# A minibinder against a Streptomyces SH3b domain-containing protein

Target, a Streptomyces SH3b domain-containing protein or one domain of it: MITAAAAATLATSTLFVGPVPATAAGCGYEATTTVHLRSGPGSGYVSLGLLREGDRLGTPKAKRGGWWKTFTMDRTASGIKAGKTGWVKKPYLRKSVCMQLD

Starting binder, 74 residues: SARLRRIVDESFDEVVRRAGDAPPDFMMWRIVREIRRRRRAAGIGKLSERDKAETYAMLAEMERELERRARAAA

The site has two main parts. Target Phe71 and Met73 form a nonpolar patch flanked by Lys61 and Asp74, which the binder's second helix meets with Asp25, Phe26, Trp29, Arg30 and Arg33. The target's C-terminal tail, Met99 to Asp102, lies against the binder's second and third helices and the loop between them. The third helix also reaches the target's Pro19 to Ala24 stretch.

All structures here are models, and all effects on binding are computed from them rather than measured. Each round makes replacements in the current lead and is compared with it.

## Helix 2 and the target's tail

Round 1 introduces V32F+R36Q, and the calculation strongly favors it over the start. Binder Val32 touches only target Met99, whereas the larger Phe32 spans Met99, Gln100 and Leu101. Binder Arg36 gives up a hydrogen bond to the target's Gln100 backbone, and Gln36 merely grazes the tail. Elsewhere, binder Leu47 gains a backbone hydrogen bond with target Asp102 and binder Trp29 bonds to target Thr59, while binder Arg39 loses its bond to the target's Leu101 backbone.

Fuller coverage of the nonpolar tail is a plausible reason, although the two replacements are not separated here. Both are carried forward in the current lead.

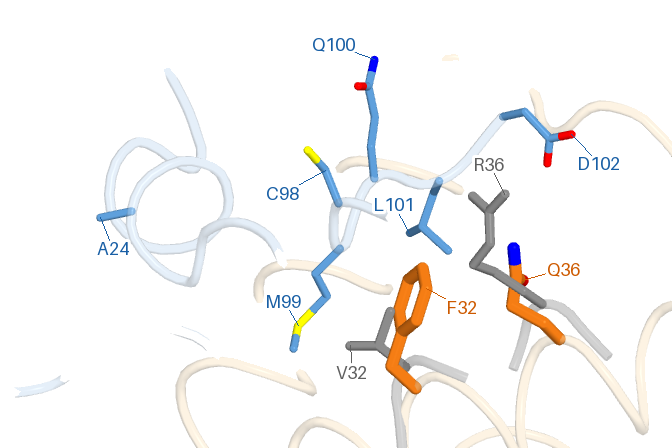
V32F+R36Q beside target Met99, Gln100, Leu101 and Asp102, with old side chains in gray, new ones in orange and target residues in blue. Each close-up shows one of several predicted models, with close polar atoms joined by dashes; the text counts only contacts that most of the models share.

## The charged edges of the site

In round 2, D25L+Q36I is far less likely to bind, by the model. Binder Asp25 rests against target Phe71 and forms a salt bridge with target Lys61, a pairing leucine cannot make. Isoleucine at binder position 36 also brings a beta-branched side chain into the helix. Either could matter, but the variant has no reliable modelled placement to inspect.

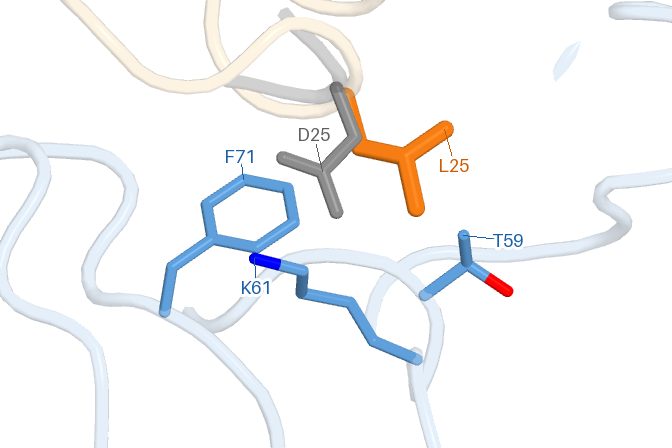
D25L with target Thr59, Lys61 and Phe71.

Round 3, K46R, is neither favored nor disfavored by the calculation. Lysine and arginine both just brush target Asp102 from this binder loop position. The charge is conserved and no firm contact appears, which fits the unchanged result. The current lead keeps Lys46.

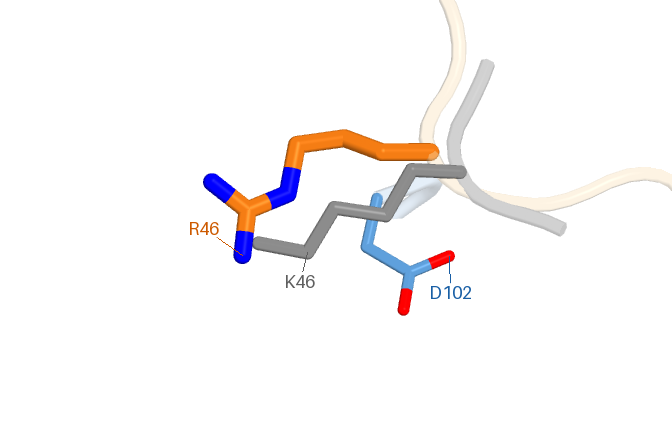
K46R near target Asp102.

## The patch around target Phe71 and Met73

The calculation disfavors D25Q+F26T in round 4. Binder Gln25 still reaches target Lys61, but through a hydrogen bond in place of the salt bridge. Binder Phe26 covers target Phe71, Met73, Ala82 and Gly83, of which the small Thr26 retains only Met73. Binder Arg30 also loses its hydrogen bond to the target's Met73 backbone. Contacts gained elsewhere apparently fail to make up for the weaker pairing and reduced coverage.

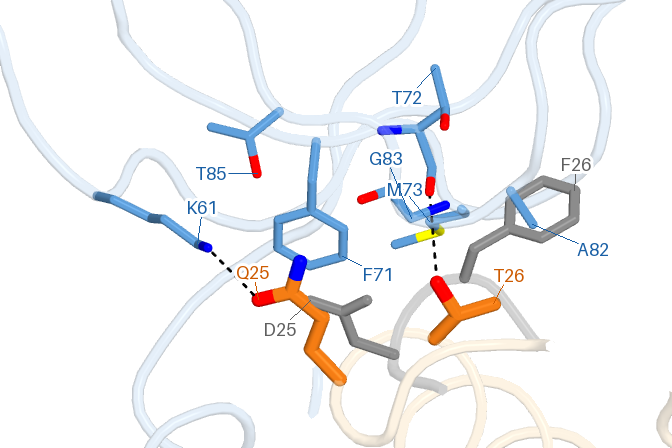
D25Q+F26T with target Lys61, Phe71, Met73, Ala82 and Gly83.

Round 5 tries F26M+R30Q, which the model finds less likely to bind. Binder Met26 preserves much of the ring's packing but misses target Met73. Binder Gln30 makes no lasting contact, so the arginine's salt bridge to target Asp74 and its bond to the Met73 backbone both disappear. Binder Trp29 also leaves target Phe71. Both replacements remove contacts with the same patch, and they may share the cost.

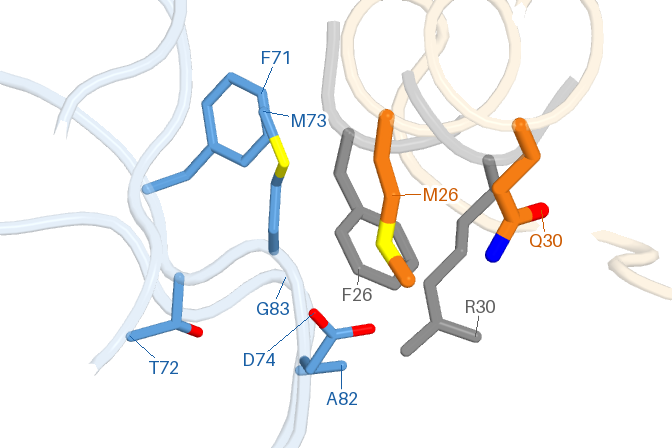
F26M+R30Q with target Phe71, Met73, Asp74, Ala82 and Gly83.

## Around target Met99 and Leu101

F32L+T55W, in round 6, is strongly disfavored by the calculation. In the current lead, Phe32 and Thr55 both touch target Leu101. Leucine offers less surface than phenylalanine, while tryptophan needs much more room than threonine. Lost coverage and crowding are both possible, but the model settles on no dependable arrangement that could distinguish them.

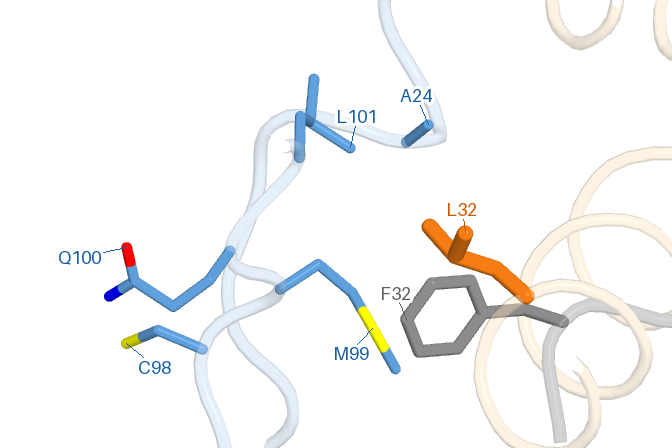
F32L with target Met99, Gln100 and Leu101.

Round 7 pairs F32T+T55F and is much less likely to bind, by the model. Binder Thr32 touches target Ala24 and Met99 but no longer reaches Gln100 or Leu101. Binder Phe55 contacts target Leu101, as threonine does. New hydrogen bonds form to the tail backbone, while binder Arg33 loses its salt bridge to target Asp74. A ring on the third helix seems unable to stand in for one on the second.

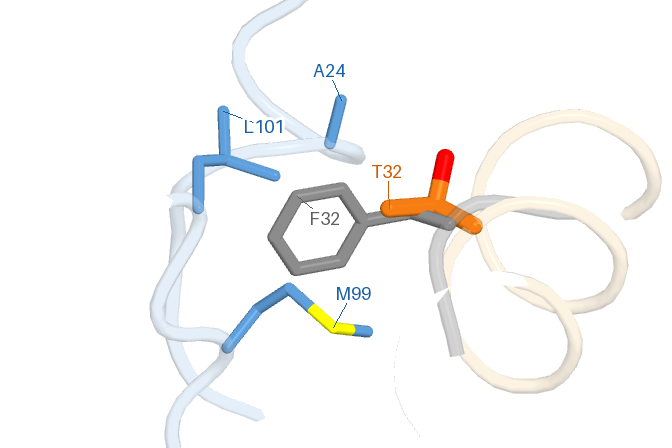
F32T near target Ala24, Met99 and Leu101, with the old binder overlaid on the new pose.

## The patch and the tail together

In round 8, the calculation heavily disfavors F26N+Y56N. Binder Asn26 touches target Phe71 and Gly83 and bonds to the Met73 backbone, but offers little nonpolar surface. Binder Tyr56 both rests on target Leu101 and bonds to its backbone, whereas Asn56 makes only glancing contacts. The binder shifts, and its Trp29 loses target Cys27, Gly28 and Thr59. Removing both rings probably unsettles the whole fit.

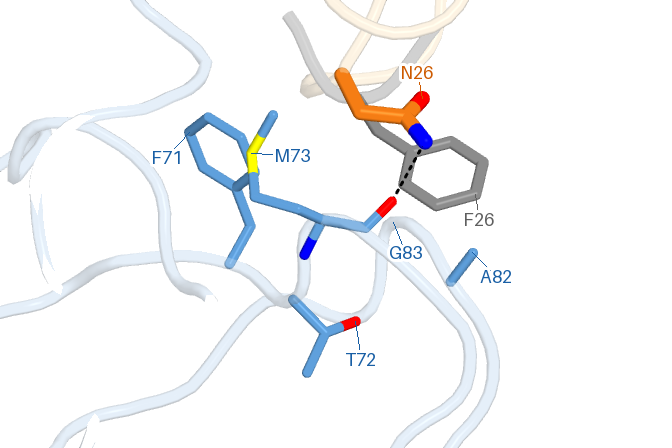
F26N with target Phe71, Met73, Ala82 and Gly83.

Round 9 brings F26E+T55V, far less likely to bind according to the model. No trustworthy complex emerges, so only the old contacts offer guidance. Binder Glu26 would put a charge against the nonpolar target Phe71 and Met73. That looks more disruptive than exchanging threonine for similarly shaped valine beside target Leu101, though this pair cannot establish it.

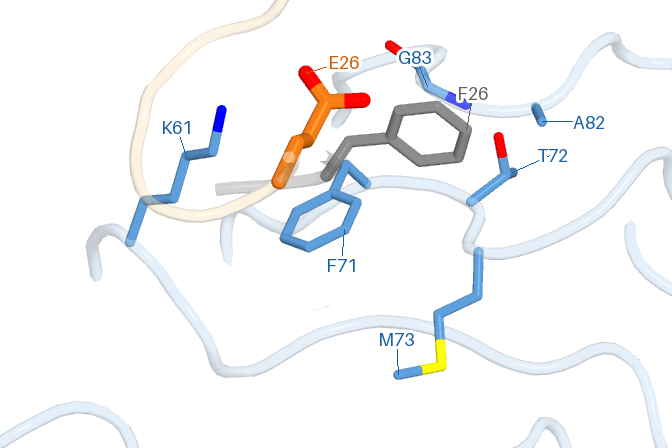
F26E with target Lys61, Phe71, Met73 and Ala82.

## Along the tail to target Asp102

With K52E in round 10, the design is about as likely to bind as before, by the model. Binder Lys52 lies against target Leu101, while Glu52 sits near the like charge of target Asp102. Binder Leu47 loses its backbone bond to that aspartate, but binder Gln36 and Arg39 gain bonds to the target's Leu101 backbone. These changes may cancel out. Lys52 stays in the current lead.

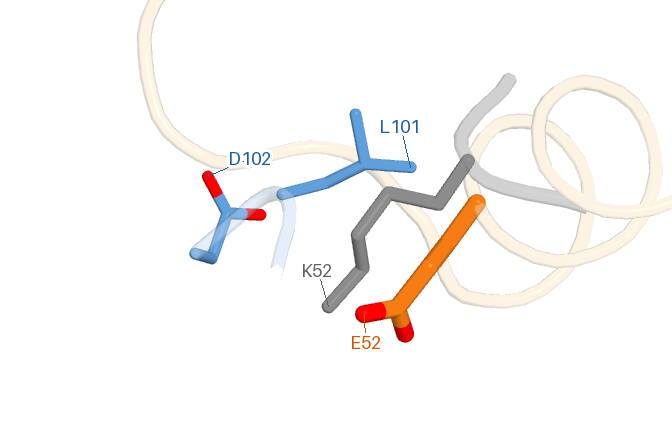
K52E beside target Leu101 and Asp102.

Round 11 makes the single replacement F32S, and the calculation disfavors it by a wide margin. Small, polar serine cannot reproduce the ring's reach across target Met99, Gln100 and Leu101, and the model cannot place the variant with confidence. With nothing else changed, this is direct evidence that the lead's predicted binding depends on Phe32.

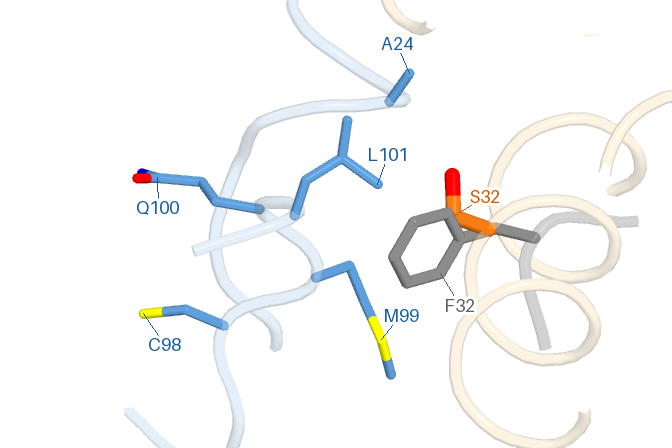
F32S with target Ala24, Met99, Gln100 and Leu101.

Y56R+A57S leaves the round 12 design less likely to bind, by the model. Binder Arg56 only skims target Leu101, without the tyrosine's packing or backbone hydrogen bond, and binder Leu47 loses its bond to target Asp102. Binder position 57 has no persistent target contact in either form. The missing tyrosine is therefore the likelier cause, although serine could also weaken the helix.

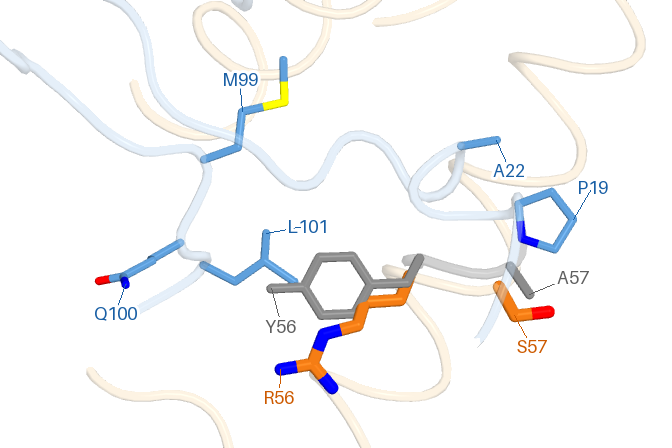
Y56R+A57S with target Pro19, Ala22, Met99 and Leu101.

Round 13, R39H+L47V, is disfavored by the calculation. Binder Arg39 forms a salt bridge with target Asp102 that the shorter, mostly neutral histidine does not retain. Binder Val47 keeps the backbone bond to that aspartate but loses leucine's packing against target Leu101 and Asp102. Side-chain reach may matter at both positions.

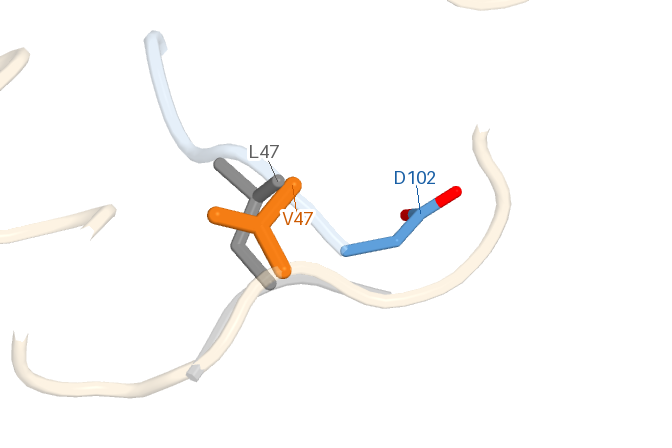
L47V near target Asp102, with the old binder overlaid on the new pose.

## Binder Phe26 and positions facing the tail

For round 14, the model rates F26R+Y56I as far less likely to bind. Binder Arg26 would bring a charge to the target's nonpolar patch, and binder Ile56 lacks a hydroxyl to bond with the target's Leu101 backbone. Both explanations are inferences from the lead, since the variant's placement is uncertain.

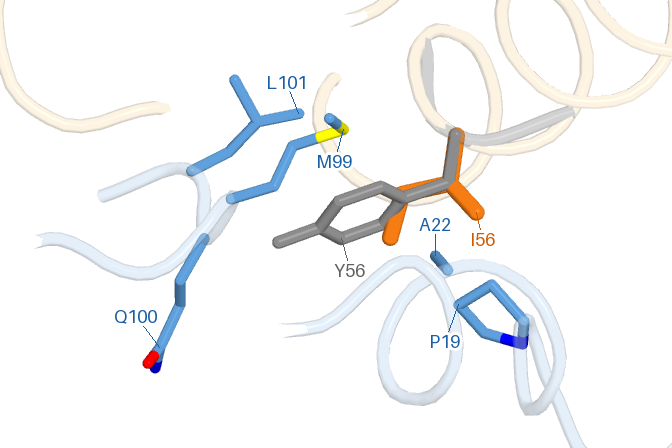
Y56I near target Pro19, Ala22, Met99 and Leu101, with the variant overlaid on the earlier design's pose.

Round 15 combines F26E+K46R, which the calculation strongly disfavors. Again there is no reliable bound structure. Because K46R alone makes little difference, the result points to binder Glu26, probably through the loss of ring packing and the cost of burying a carboxylate against target Phe71 and Met73.

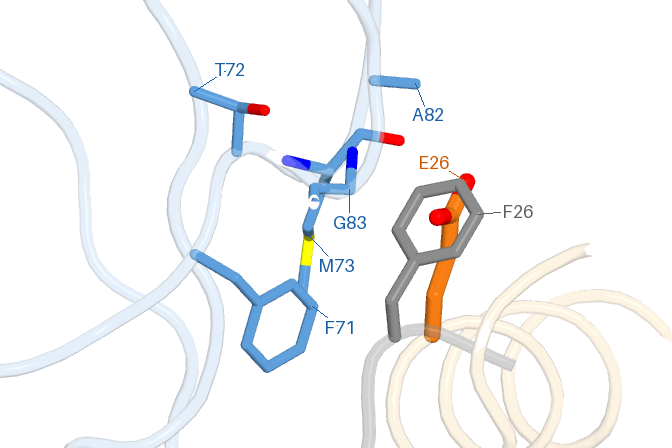
F26E with target Phe71, Met73, Ala82 and Gly83.

## The middle of helix 2

In round 16, W29M is favored by the calculation. Binder Met29 keeps the tryptophan's contacts with target Phe71, Met73 and Met99. It gives up target Cys27, Gly28 and Cys98 and the hydrogen bond to Thr59, and instead nestles against Gly58 and Thr59. Binder Arg30 also gains packing against target Met73.

A flexible nonpolar chain may fit between patch and tail more comfortably than a rigid indole, even at the price of a hydrogen bond. Met29 joins the current lead.

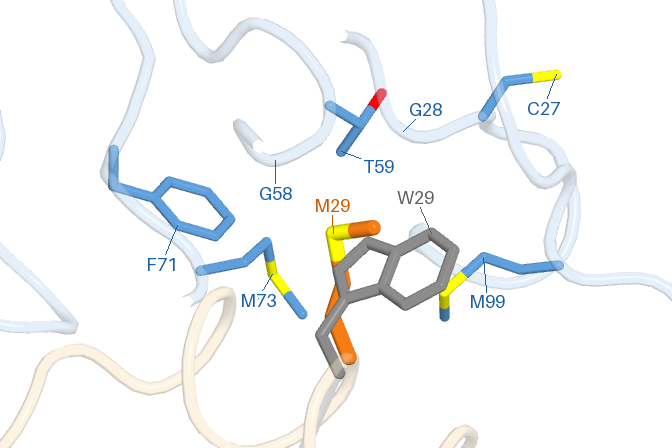
W29M with target Gly58, Thr59, Phe71, Met73 and Met99.

Round 17 applies F32Y+R33N to this lead, making it far less likely to bind, by the model. Binder Tyr32 keeps target Met99 and Gln100 and adds a bond to the Gln100 backbone, but loses Leu101. Binder Asn33 only grazes target Met73, and the arginine's salt bridge to target Asp74 is gone. Either loss could outweigh the new bond, so tyrosine cannot be judged separately.

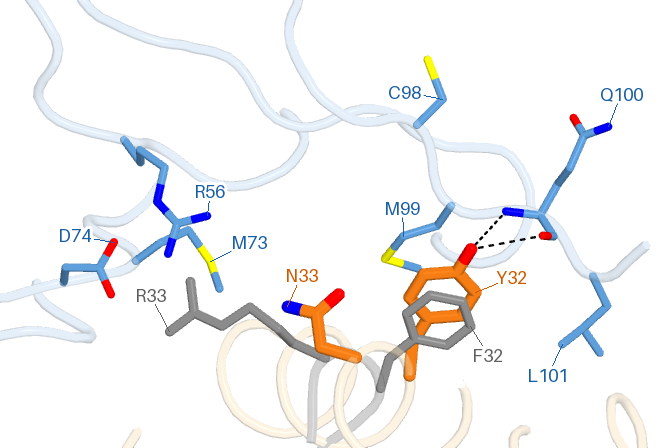
F32Y+R33N with target Met73, Asp74, Met99, Gln100 and Leu101.

M29F+R39N, in round 18, is sharply disfavored by the calculation. Binder Phe29 puts a rigid ring where methionine can bend, and binder Asn39 cannot form the salt bridge to target Asp102. The model gives no dependable geometry, so the cause is unresolved. Size alone is an unlikely explanation, since the larger tryptophan is accommodated at binder position 29.

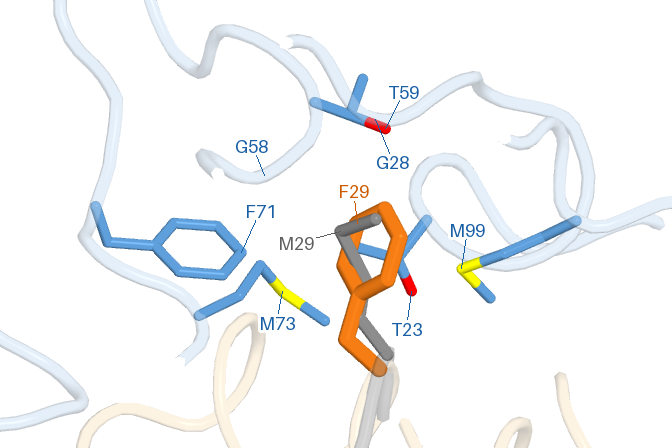
M29F with target Gly58, Thr59, Phe71, Met73 and Met99.

## The whole interface

The best design overall carries W29M+V32F+R36Q. The calculation strongly favors it over the start, and its interface is predicted with confidence.

Final binder: SARLRRIVDESFDEVVRRAGDAPPDFMMMRIFREIQRRRRAAGIGKLSERDKAETYAMLAEMERELERRARAAA

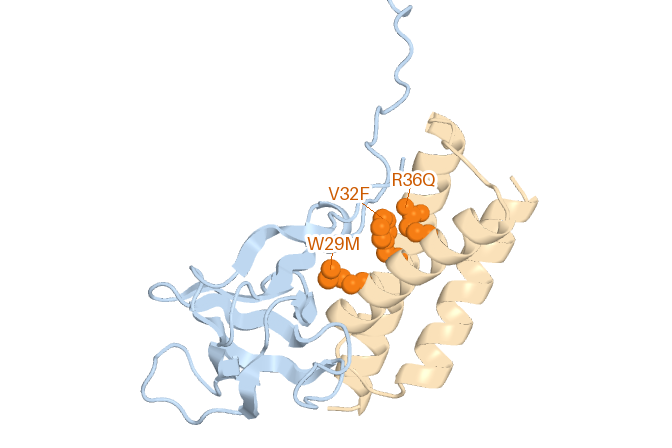
The final complex, with the target in pale blue, the binder in pale orange and the side chains changed by W29M+V32F+R36Q as orange spheres.

The predictions favor a nonpolar stripe along the binder's second helix: Phe26 on the target's Phe71 and Met73 patch, flexible Met29 between patch and tail, and Phe32 across target Met99 to Leu101. The evidence is cleanest at binder positions 29 and 32, where single replacements change the outcome.

Around that stripe, the favored designs match charges, with binder Asp25 against target Lys61, binder Arg30 and Arg33 against target Asp74, and binder Arg39 against target Asp102. Binder Leu47 and Tyr56 hold the tail through packing and hydrogen bonds to its backbone, with the compact Thr55 alongside. Support for these positions comes from paired replacements and is less certain. Binder positions 46 and 52 tolerate the replacements tried alone there.

The predictions argue against small polar or charged residues in place of the binder's rings at 26, 32 and 56, against removing the flanking salt bridges, and against trading bulk at 32 for bulk at 55. In these models, an added hydrogen bond does not rescue a design that has lost the ring at 26 or 32.